Designing a nanobody against the UPF0102 protein GXX44_04550

The target is the bacterial UPF0102 protein GXX44_04550: MKNKRALGNLGEKKALEYLRNLGYDILAVNFYSQRGEIDIIAEDKGTLSFVEVKTRTGKKFGDPEESITLKKRERIVRTALYYLHSRGWPRLSCRFDVLTVKIDPKTGDTEFNLTRDAFQLEGDTYRYVG

The starting nanobody, numbered sequentially along its chain: QVQLVESGGGLAKPGGSLRLSCVATGTKGRPVFMGWYRQAPGKDRELVAEIFGGRLRRYADSVKGRFTISRDDAKNAVYLQMSDLKSEDTAVYYCNIEVISLGSRSADTSDYWGQGTRVTVSS

This is the structural model for those sequences.
């Protein structure tokens, strides 16, 4: 892919289509802050899902690099907290999903790998304290 | 104009307690994150504790179990209760707040910092 932005845009469009076919109700796309960006915010059967989209080309996949770094997780979580605050902290459960979109550059054939609940709001960074 | 006024610092003995206070005035949005950072001589500023919306708290590992952060939205204030103080807690403590305004698909943030209050823990 000659243009990284074009590849990302294609991957995002394919990700949206895939998620809608799974029954996700898309609430926002490219929600951003100074601390980070969330690619897709959606509702999946009563759960608020913050989705990170990773787009790949070629056949070299399955690498642990599909994991989100701790620094990236912190940025995503903080941006999600901004979103939740702005919406009055809805009564929905929330989770963080990772969707890998693998595109064969020769055929355009696309493979999806959705990991639901790949990391949690309270996992590495924040805790509810009552 | 936004101003953050810290108070409650001073001298303490090891094992002692202090309570830091920070009152924010002049904010045009609601503070979302309120927190405390510290900077010891010769070291970088580090997060001590922060609180989001009164529900979620984050603490540096070095202060977990000893420090407690809280906020009072009516006073636009954030507090740090410091217990079981140690010499390594000696630092200038800075109040920090983030104020958010929302667009349709963005959150714009503004960071504000206090002038700092000194905490010294010594025998």
């Amino acid at each position: 892919m000659k243009n990284k932005r074009a590849l990302g845009n294609l991957g995002e469009k394919k990700a949206l289509e895939y998620l809608r076919n799974l029954g996700y109700d898309i609430l926002a796309v490219n929600f951003y802050s100074q601390r980070g960006e969330i690619d897709i915010i959606a509702e999946d059967k009563g759960t608020l899902s913050f989705v990170e989209v990773k787009t790949r080309t070629g056949k070299k996949f399955g690498d642990p690099e599909e994991s989100i770094t701790l620094k990236k997780r912190e940025r995503i979580v903080r941006t999600a907290l901004y979103y939740l605050h702005s919406r009055g902290w809805p009564r929905l459960s929330c989770r963080f999903d990772v969707l890998t979109v693998k595109i064969d550059p020769k055929t355009g054939d696309t493979e999806f790998n959705l990991t639901r609940d790949a990391f949690q709001l309270e996992g590495d960074t924040y805790r509810y304290v009552g | 104009q936004v101003q953050l006024v810290e108070s409650g610092g001073g001298l303490a003995k090891p094992g002692g307690s202090l309570r830091l206070s920070c009152v924010a005035t002049g904010t045009k949005g609601r503070p979302v994150f309120m927190g405390w950072y510290r900077q010891a001589p010769g070291k970088d500023r580090e997060l001590v504790a922060e609180i989001f919306g009164g529900r979620l708290r984050r603490y540096a590992d070095s202060v977990k179990g000893r420090f407690t952060i809280s906020r009072d939205d009516a006073k636009n204030a954030v507090y740090l209760q410091m217990s079981d103080l140690k010499s390594e807690d000696t630092a200038v403590y800075y109040c920090n707040i983030e104020v958010i305004s929302l667009g349709s698909r963005s959150a714009d943030t503004s960071d504000y910092w206090g002038q700092g209050t000194r905490v010294t823990v010594s025998s």

All structures and effects described here come from a prediction model, not measurement, and real binding may differ.

The first variant is R58→S + E98→D. In the nanobody's CDR2, R58 lies against target T125 and Y126, near the like-charged R78. In CDR3, E98 forms salt bridges with target R35 and R78 and hydrogen-bonds to Y82. Predicted binding is greatly reduced, with no reliable placement of the nanobody. Both swaps shorten side chains, which may leave their partners out of reach. The starting design remains the parent sequence, the best so far, on which each variant is built.

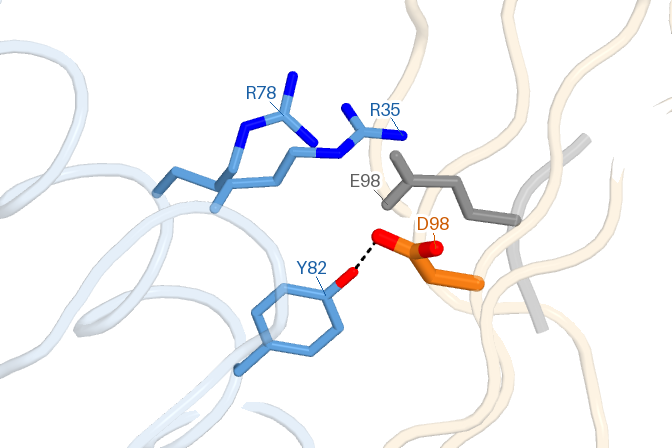
E98→D near target R35, R78 and Y82, with the old side chain gray, the new one orange and target residues blue. Only one of the repeated predictions is pictured each time, with dashes for its possible hydrogen bonds; only those that persist from model to model count as bonds in the text.

Next comes V32→F + S106→Y + T109→S. V32 in CDR1 touches target H85. In CDR3, S106 touches target Y32, while T109 hydrogen-bonds to Q34 and meets Y82. The variant is inferior by the score, and its position is uncertain. The added rings may crowd the interface.

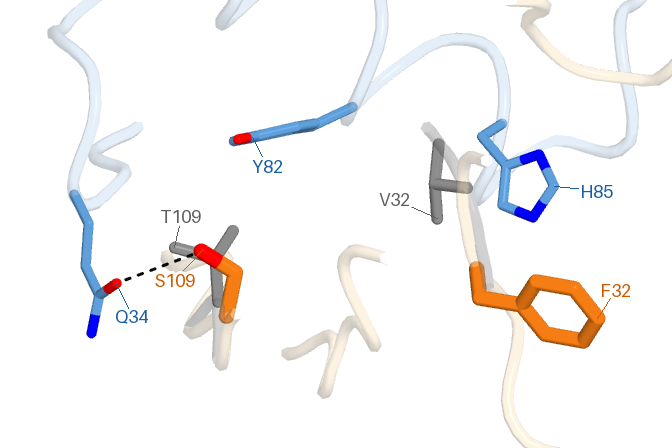
T109→S and V32→F near target Q34, Y82 and H85.

In L56→R + I100→M, the CDR2 leucine nestles among target L81, L121, Y126 and Y128, and the CDR3 isoleucine rests on Y82. The pair is predicted to destabilize the complex, leaving no dependable structure. A charge in that hydrophobic patch is a plausible cause, though methionine may contribute.

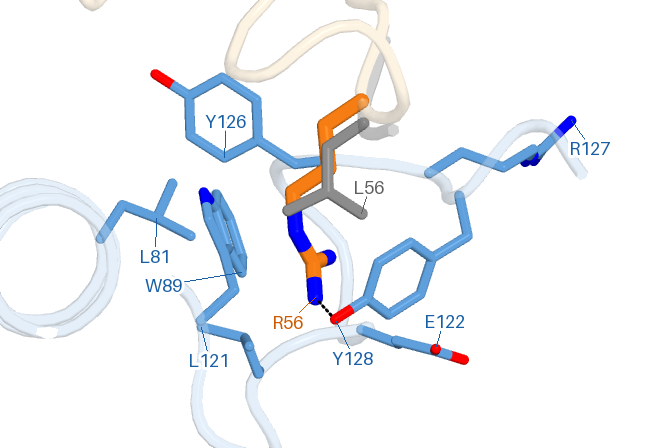
L56→R near target L81, L121, Y126 and Y128.

E98→D + L102→A alters the partner of target R35 and R78 and a CDR3 leucine touching target S86. Predicted binding is reduced, and the arrangement is unresolved. Both variants with D98 lose ground, suggesting that glutamate's length matters, though neither isolates it.

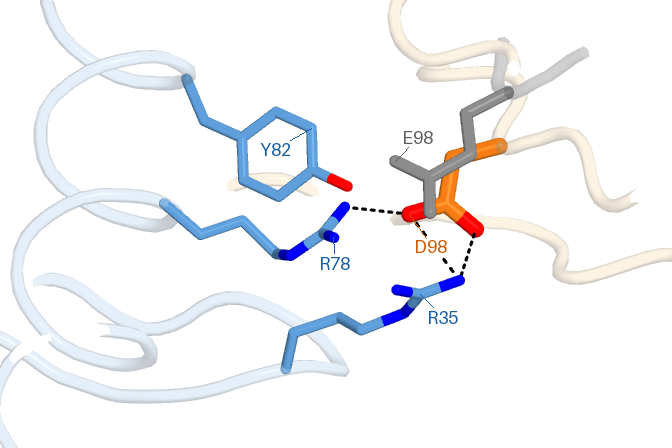
E98→D beside target R35, R78 and Y82.

R105→V changes a CDR3 residue whose backbone hydrogen-bonds to that of target Y32. Predicted binding is essentially unchanged. Valine keeps the bond, which needs no particular side chain, although nanobody F52 loses contact with target H85. The swap is not retained.

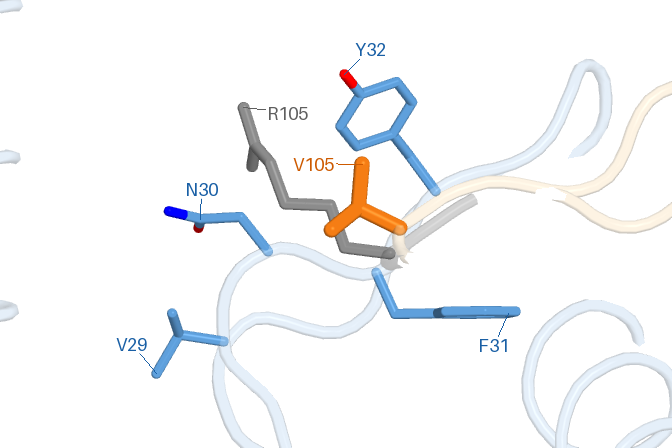
R105→V near target F31 and Y32.

T109→S alone removes a methyl group from the residue touching target Q34 and Y82. The variant is about level by the score. Serine keeps the Q34 hydrogen bonds and loses the Y82 contact, which therefore seems dispensable. The parent sequence stays.

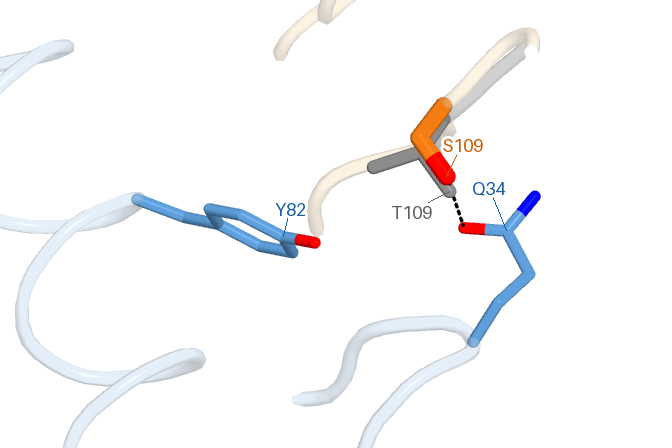
T109→S near target Q34 and Y82.

L56→D puts an acid in place of the leucine among target L81, L121, Y126 and Y128. This is predicted to destabilize the complex severely, and no credible binding mode emerges. Burying a carboxylate probably costs hydration while sacrificing hydrophobic contact.

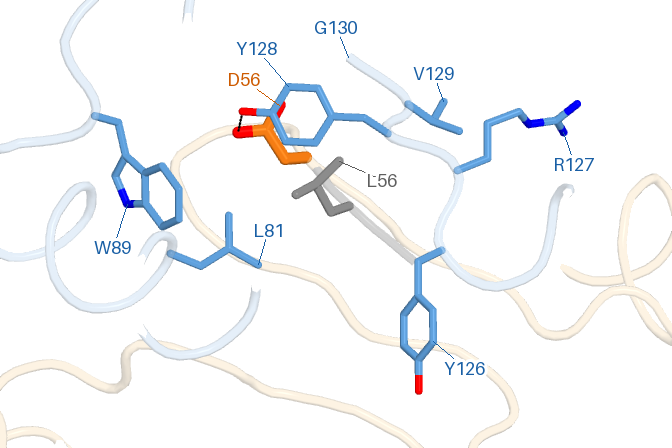
L56→D near target L81, Y126 and Y128.

F52→W + S106→E changes a CDR2 ring lying against target L81, H85 and W89, along with the serine beside target Y32. The variant is far inferior by the score and cannot be placed reliably. Either the larger ring or the new charge could be responsible.

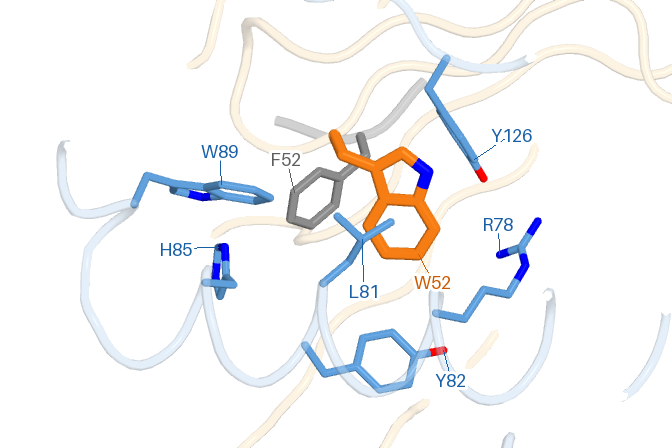
F52→W near target L81, H85 and W89.

R58→K + R105→V + T109→S alters the residues facing target T125 and Y126, Y32, and Q34, respectively. Predicted binding is reduced, with an uncertain geometry. The latter two swaps are neutral individually, so suspicion falls on lysine, though a combined effect is possible.

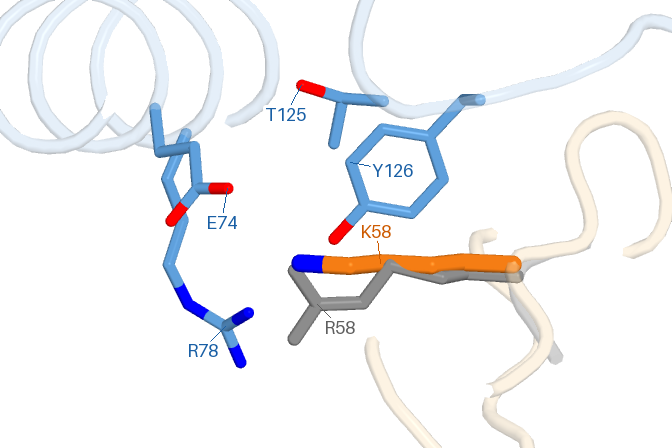
R58→K near target E74, R78, T125 and Y126.

In F33→Y + R58→H + S106→I, the CDR1 phenylalanine touches target R78, L81, Y82 and Y126, while R58 meets T125 and Y126, and S106 meets Y32. The swaps are predicted to destabilize the complex greatly. Without a trustworthy structure, their effects cannot be separated.

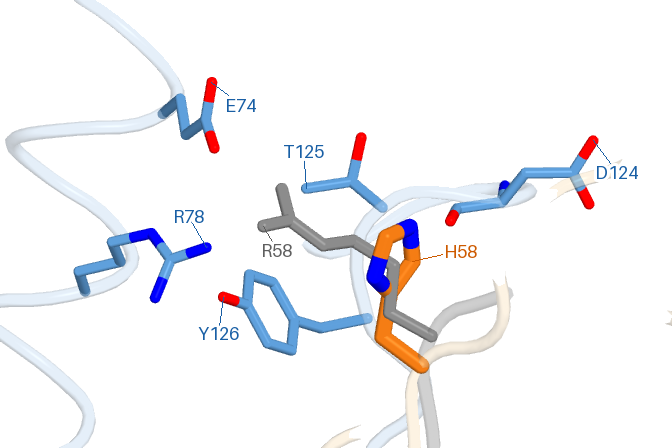
R58→H near target E74, R78, T125 and Y126.

Now consider G53→S + L102→V + R105→V. G53 in CDR2 has no steady contact, L102 touches target S86, and R105 pairs with the backbone of target Y32. Predicted binding is improved, and this becomes the parent sequence. S53 grazes target H85, V102 reaches F31 as well as S86, and V105 keeps the backbone bond. Nanobody F33 and R55 lose target L81 and Y128, respectively. Since R105→V is neutral alone, the new contacts at 53 or 102 probably supply the gain.

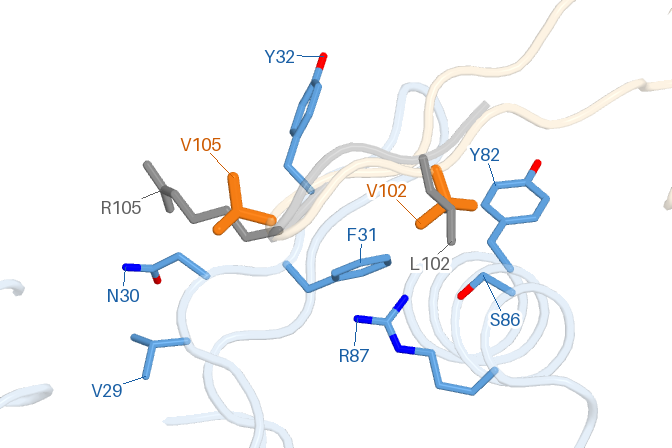
R105→V and L102→V near target F31, Y32 and S86.

L56→I + A107→Q changes the leucine now touching target L81, Y126, R127 and Y128, and a CDR3 alanine that fits against target F31 and Y82 and bonds to Y32's backbone. The variant is far inferior by the score, with no settled placement. Isoleucine's branching may fit poorly, or glutamine may be too large.

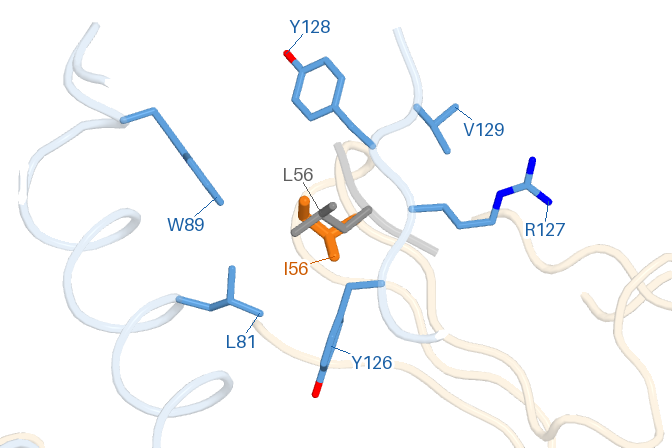
L56→I near target L81, Y126, R127 and Y128.

F33→A removes the ring touching target R78, Y82 and Y126. It is predicted to stabilize the complex and joins the parent sequence. Alanine only brushes R78, but nanobody F52 leaves target W89 and gains R78 and Y126, while S53 now hydrogen-bonds to H85. Nanobody E50 loses Y126. The freed space seems to let CDR2 settle better, so even a residue with several contacts can be worth trimming.

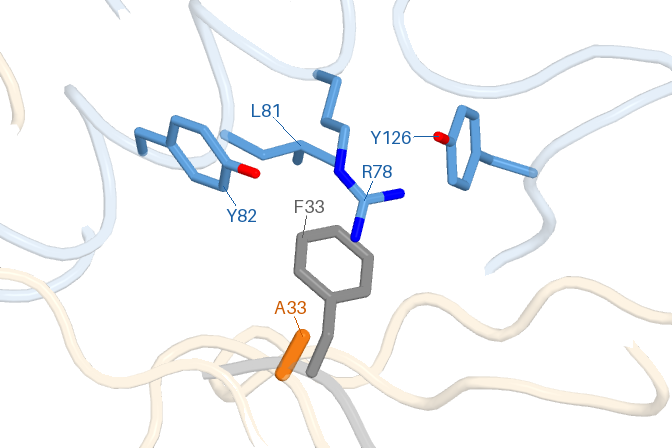
F33→A near target R78, L81, Y82 and Y126.

In R30→I + R57→N, the CDR1 arginine just reaches target H85, while the CDR2 arginine bonds backbone to backbone with target R127 and touches V129. The variant is superior by the score, and both swaps carry forward. I30 sits more fully against H85, N57 preserves both contacts, and nanobody F52 gains target Y82. Closer packing may help, as may less positive charge near an arginine-rich surface, but neither swap is tested alone.

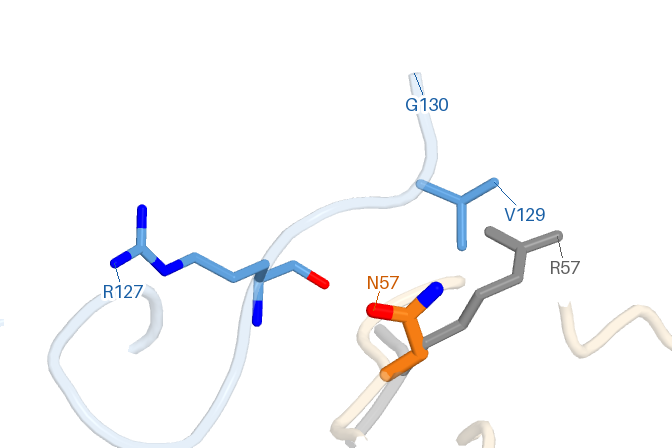
R57→N near target R127 and V129.

V32→E + S53→T changes a valine now against target Y82 and H85 and a serine hydrogen-bonded to H85 and W89. Predicted binding is sharply reduced, and the complex is poorly defined. Glutamate may dislike the aromatic surroundings, or threonine's methyl may disturb the hydrogen bonds.

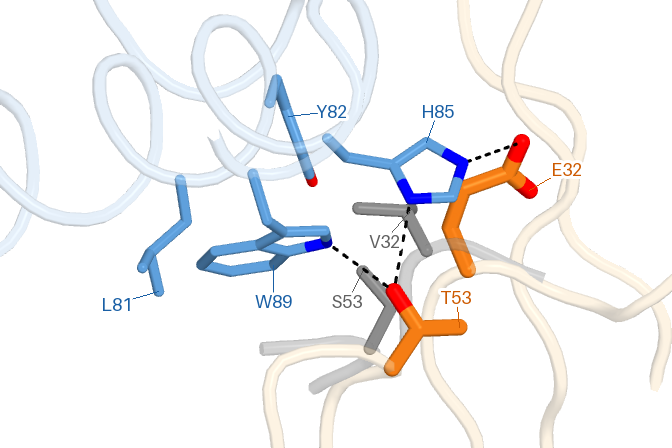
V32→E and S53→T near target Y82, H85 and W89.

V32→F + R58→K + S106→Y alters that same valine, the serine beside target Y32, and R58, which now forms a salt bridge with target E74. The variant is inferior by the score. F32 adds target L81, Y106 keeps Y32, and nanobody D108 gains a hydrogen bond to Q34. However, K58 lacks the salt bridge, and nanobody F52, R55 and L56 lose target Y82, V129 and L121, respectively. These CDR2 losses may outweigh the gains.

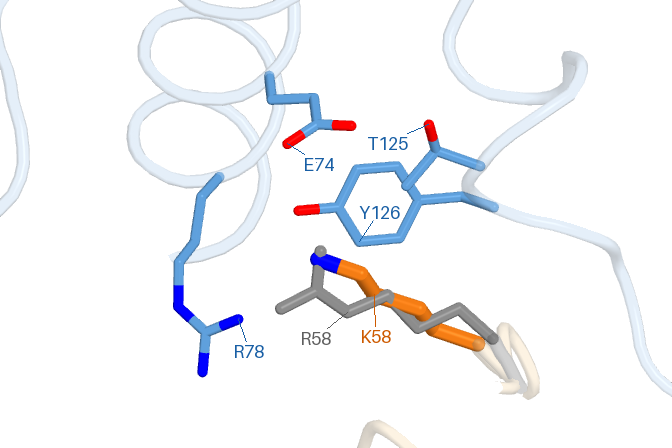
R58→K beside target E74, R78, T125 and Y126.

I30→Y + R58→K changes the residue against target H85 and the partner of E74. Predicted binding is reduced. Y30 keeps H85, and K58 keeps T125 and Y126 but again misses E74. Nanobody F52, S53 and R55 gain contact with target W89, while V32, F52 and R55 lose Y82, Y126 and V129, respectively. Every variant replacing R58 fares worse, suggesting that arginine's reach and flat charged group matter, although it never changes alone.

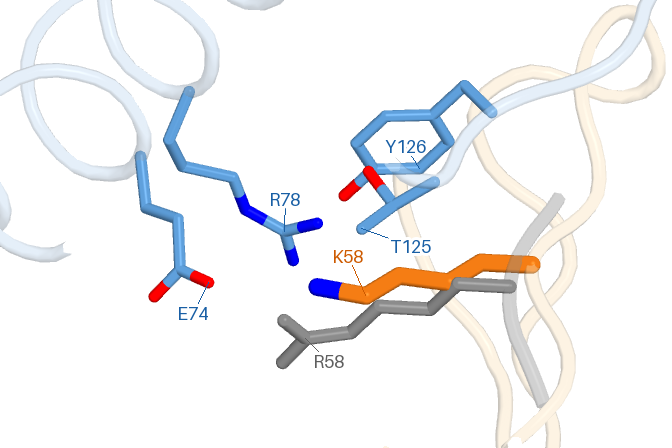
R58→K with target E74, R78, T125 and Y126.

The best design carries R30→I + F33→A + G53→S + R57→N + L102→V + R105→V. It is far superior to the start by the score, and its interface is predicted with confidence.

Its sequence is: QVQLVESGGGLAKPGGSLRLSCVATGTKGIPVAMGWYRQAPGKDRELVAEIFSGRLNRYADSVKGRFTISRDDAKNAVYLQMSDLKSEDTAVYYCNIEVISVGSVSADTSDYWGQGTRVTVSS

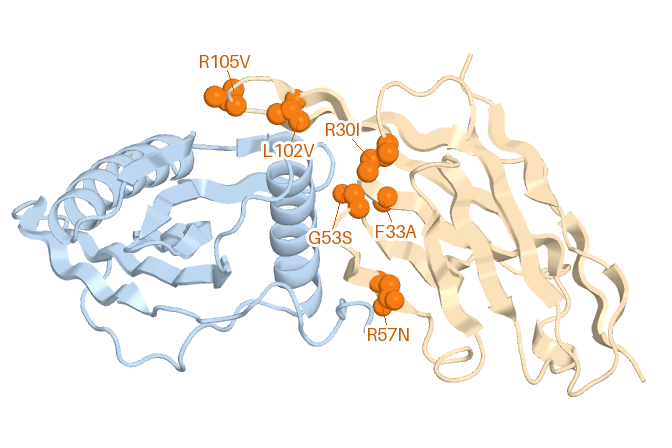
The whole final complex, with the target pale blue, the nanobody pale orange and side chains that differ from the start as orange spheres.

The predictions favor a nanobody that covers the target's hydrophobic and aromatic residues with well-fitted side chains. F52 meets target L81, Y82 and Y126, apparently helped by a small residue at 33, while L56 lies among W89, L121, Y126 and Y128. Aliphatic residues at nanobody positions 30, 32, 100, 102 and 107 cover target F31, Y82, H85 and S86, and serine at 53 hydrogen-bonds to H85 and W89.

Long charged side chains appear preferred at 98, where glutamate reaches target R35 and R78, and at 58, where arginine reaches E74. Nanobody E50 and D111 add salt bridges to R78 and R35, respectively. Positions 57 and 105 bond through their backbones and accept smaller side chains, and 109 accepts either serine or threonine.

The clearest thing to avoid is charge at 56, especially an acid. On weaker evidence from combined swaps, the predictions also disfavor shortening E98, replacing R58, and adding bulk at 32, 52, 106 or 107.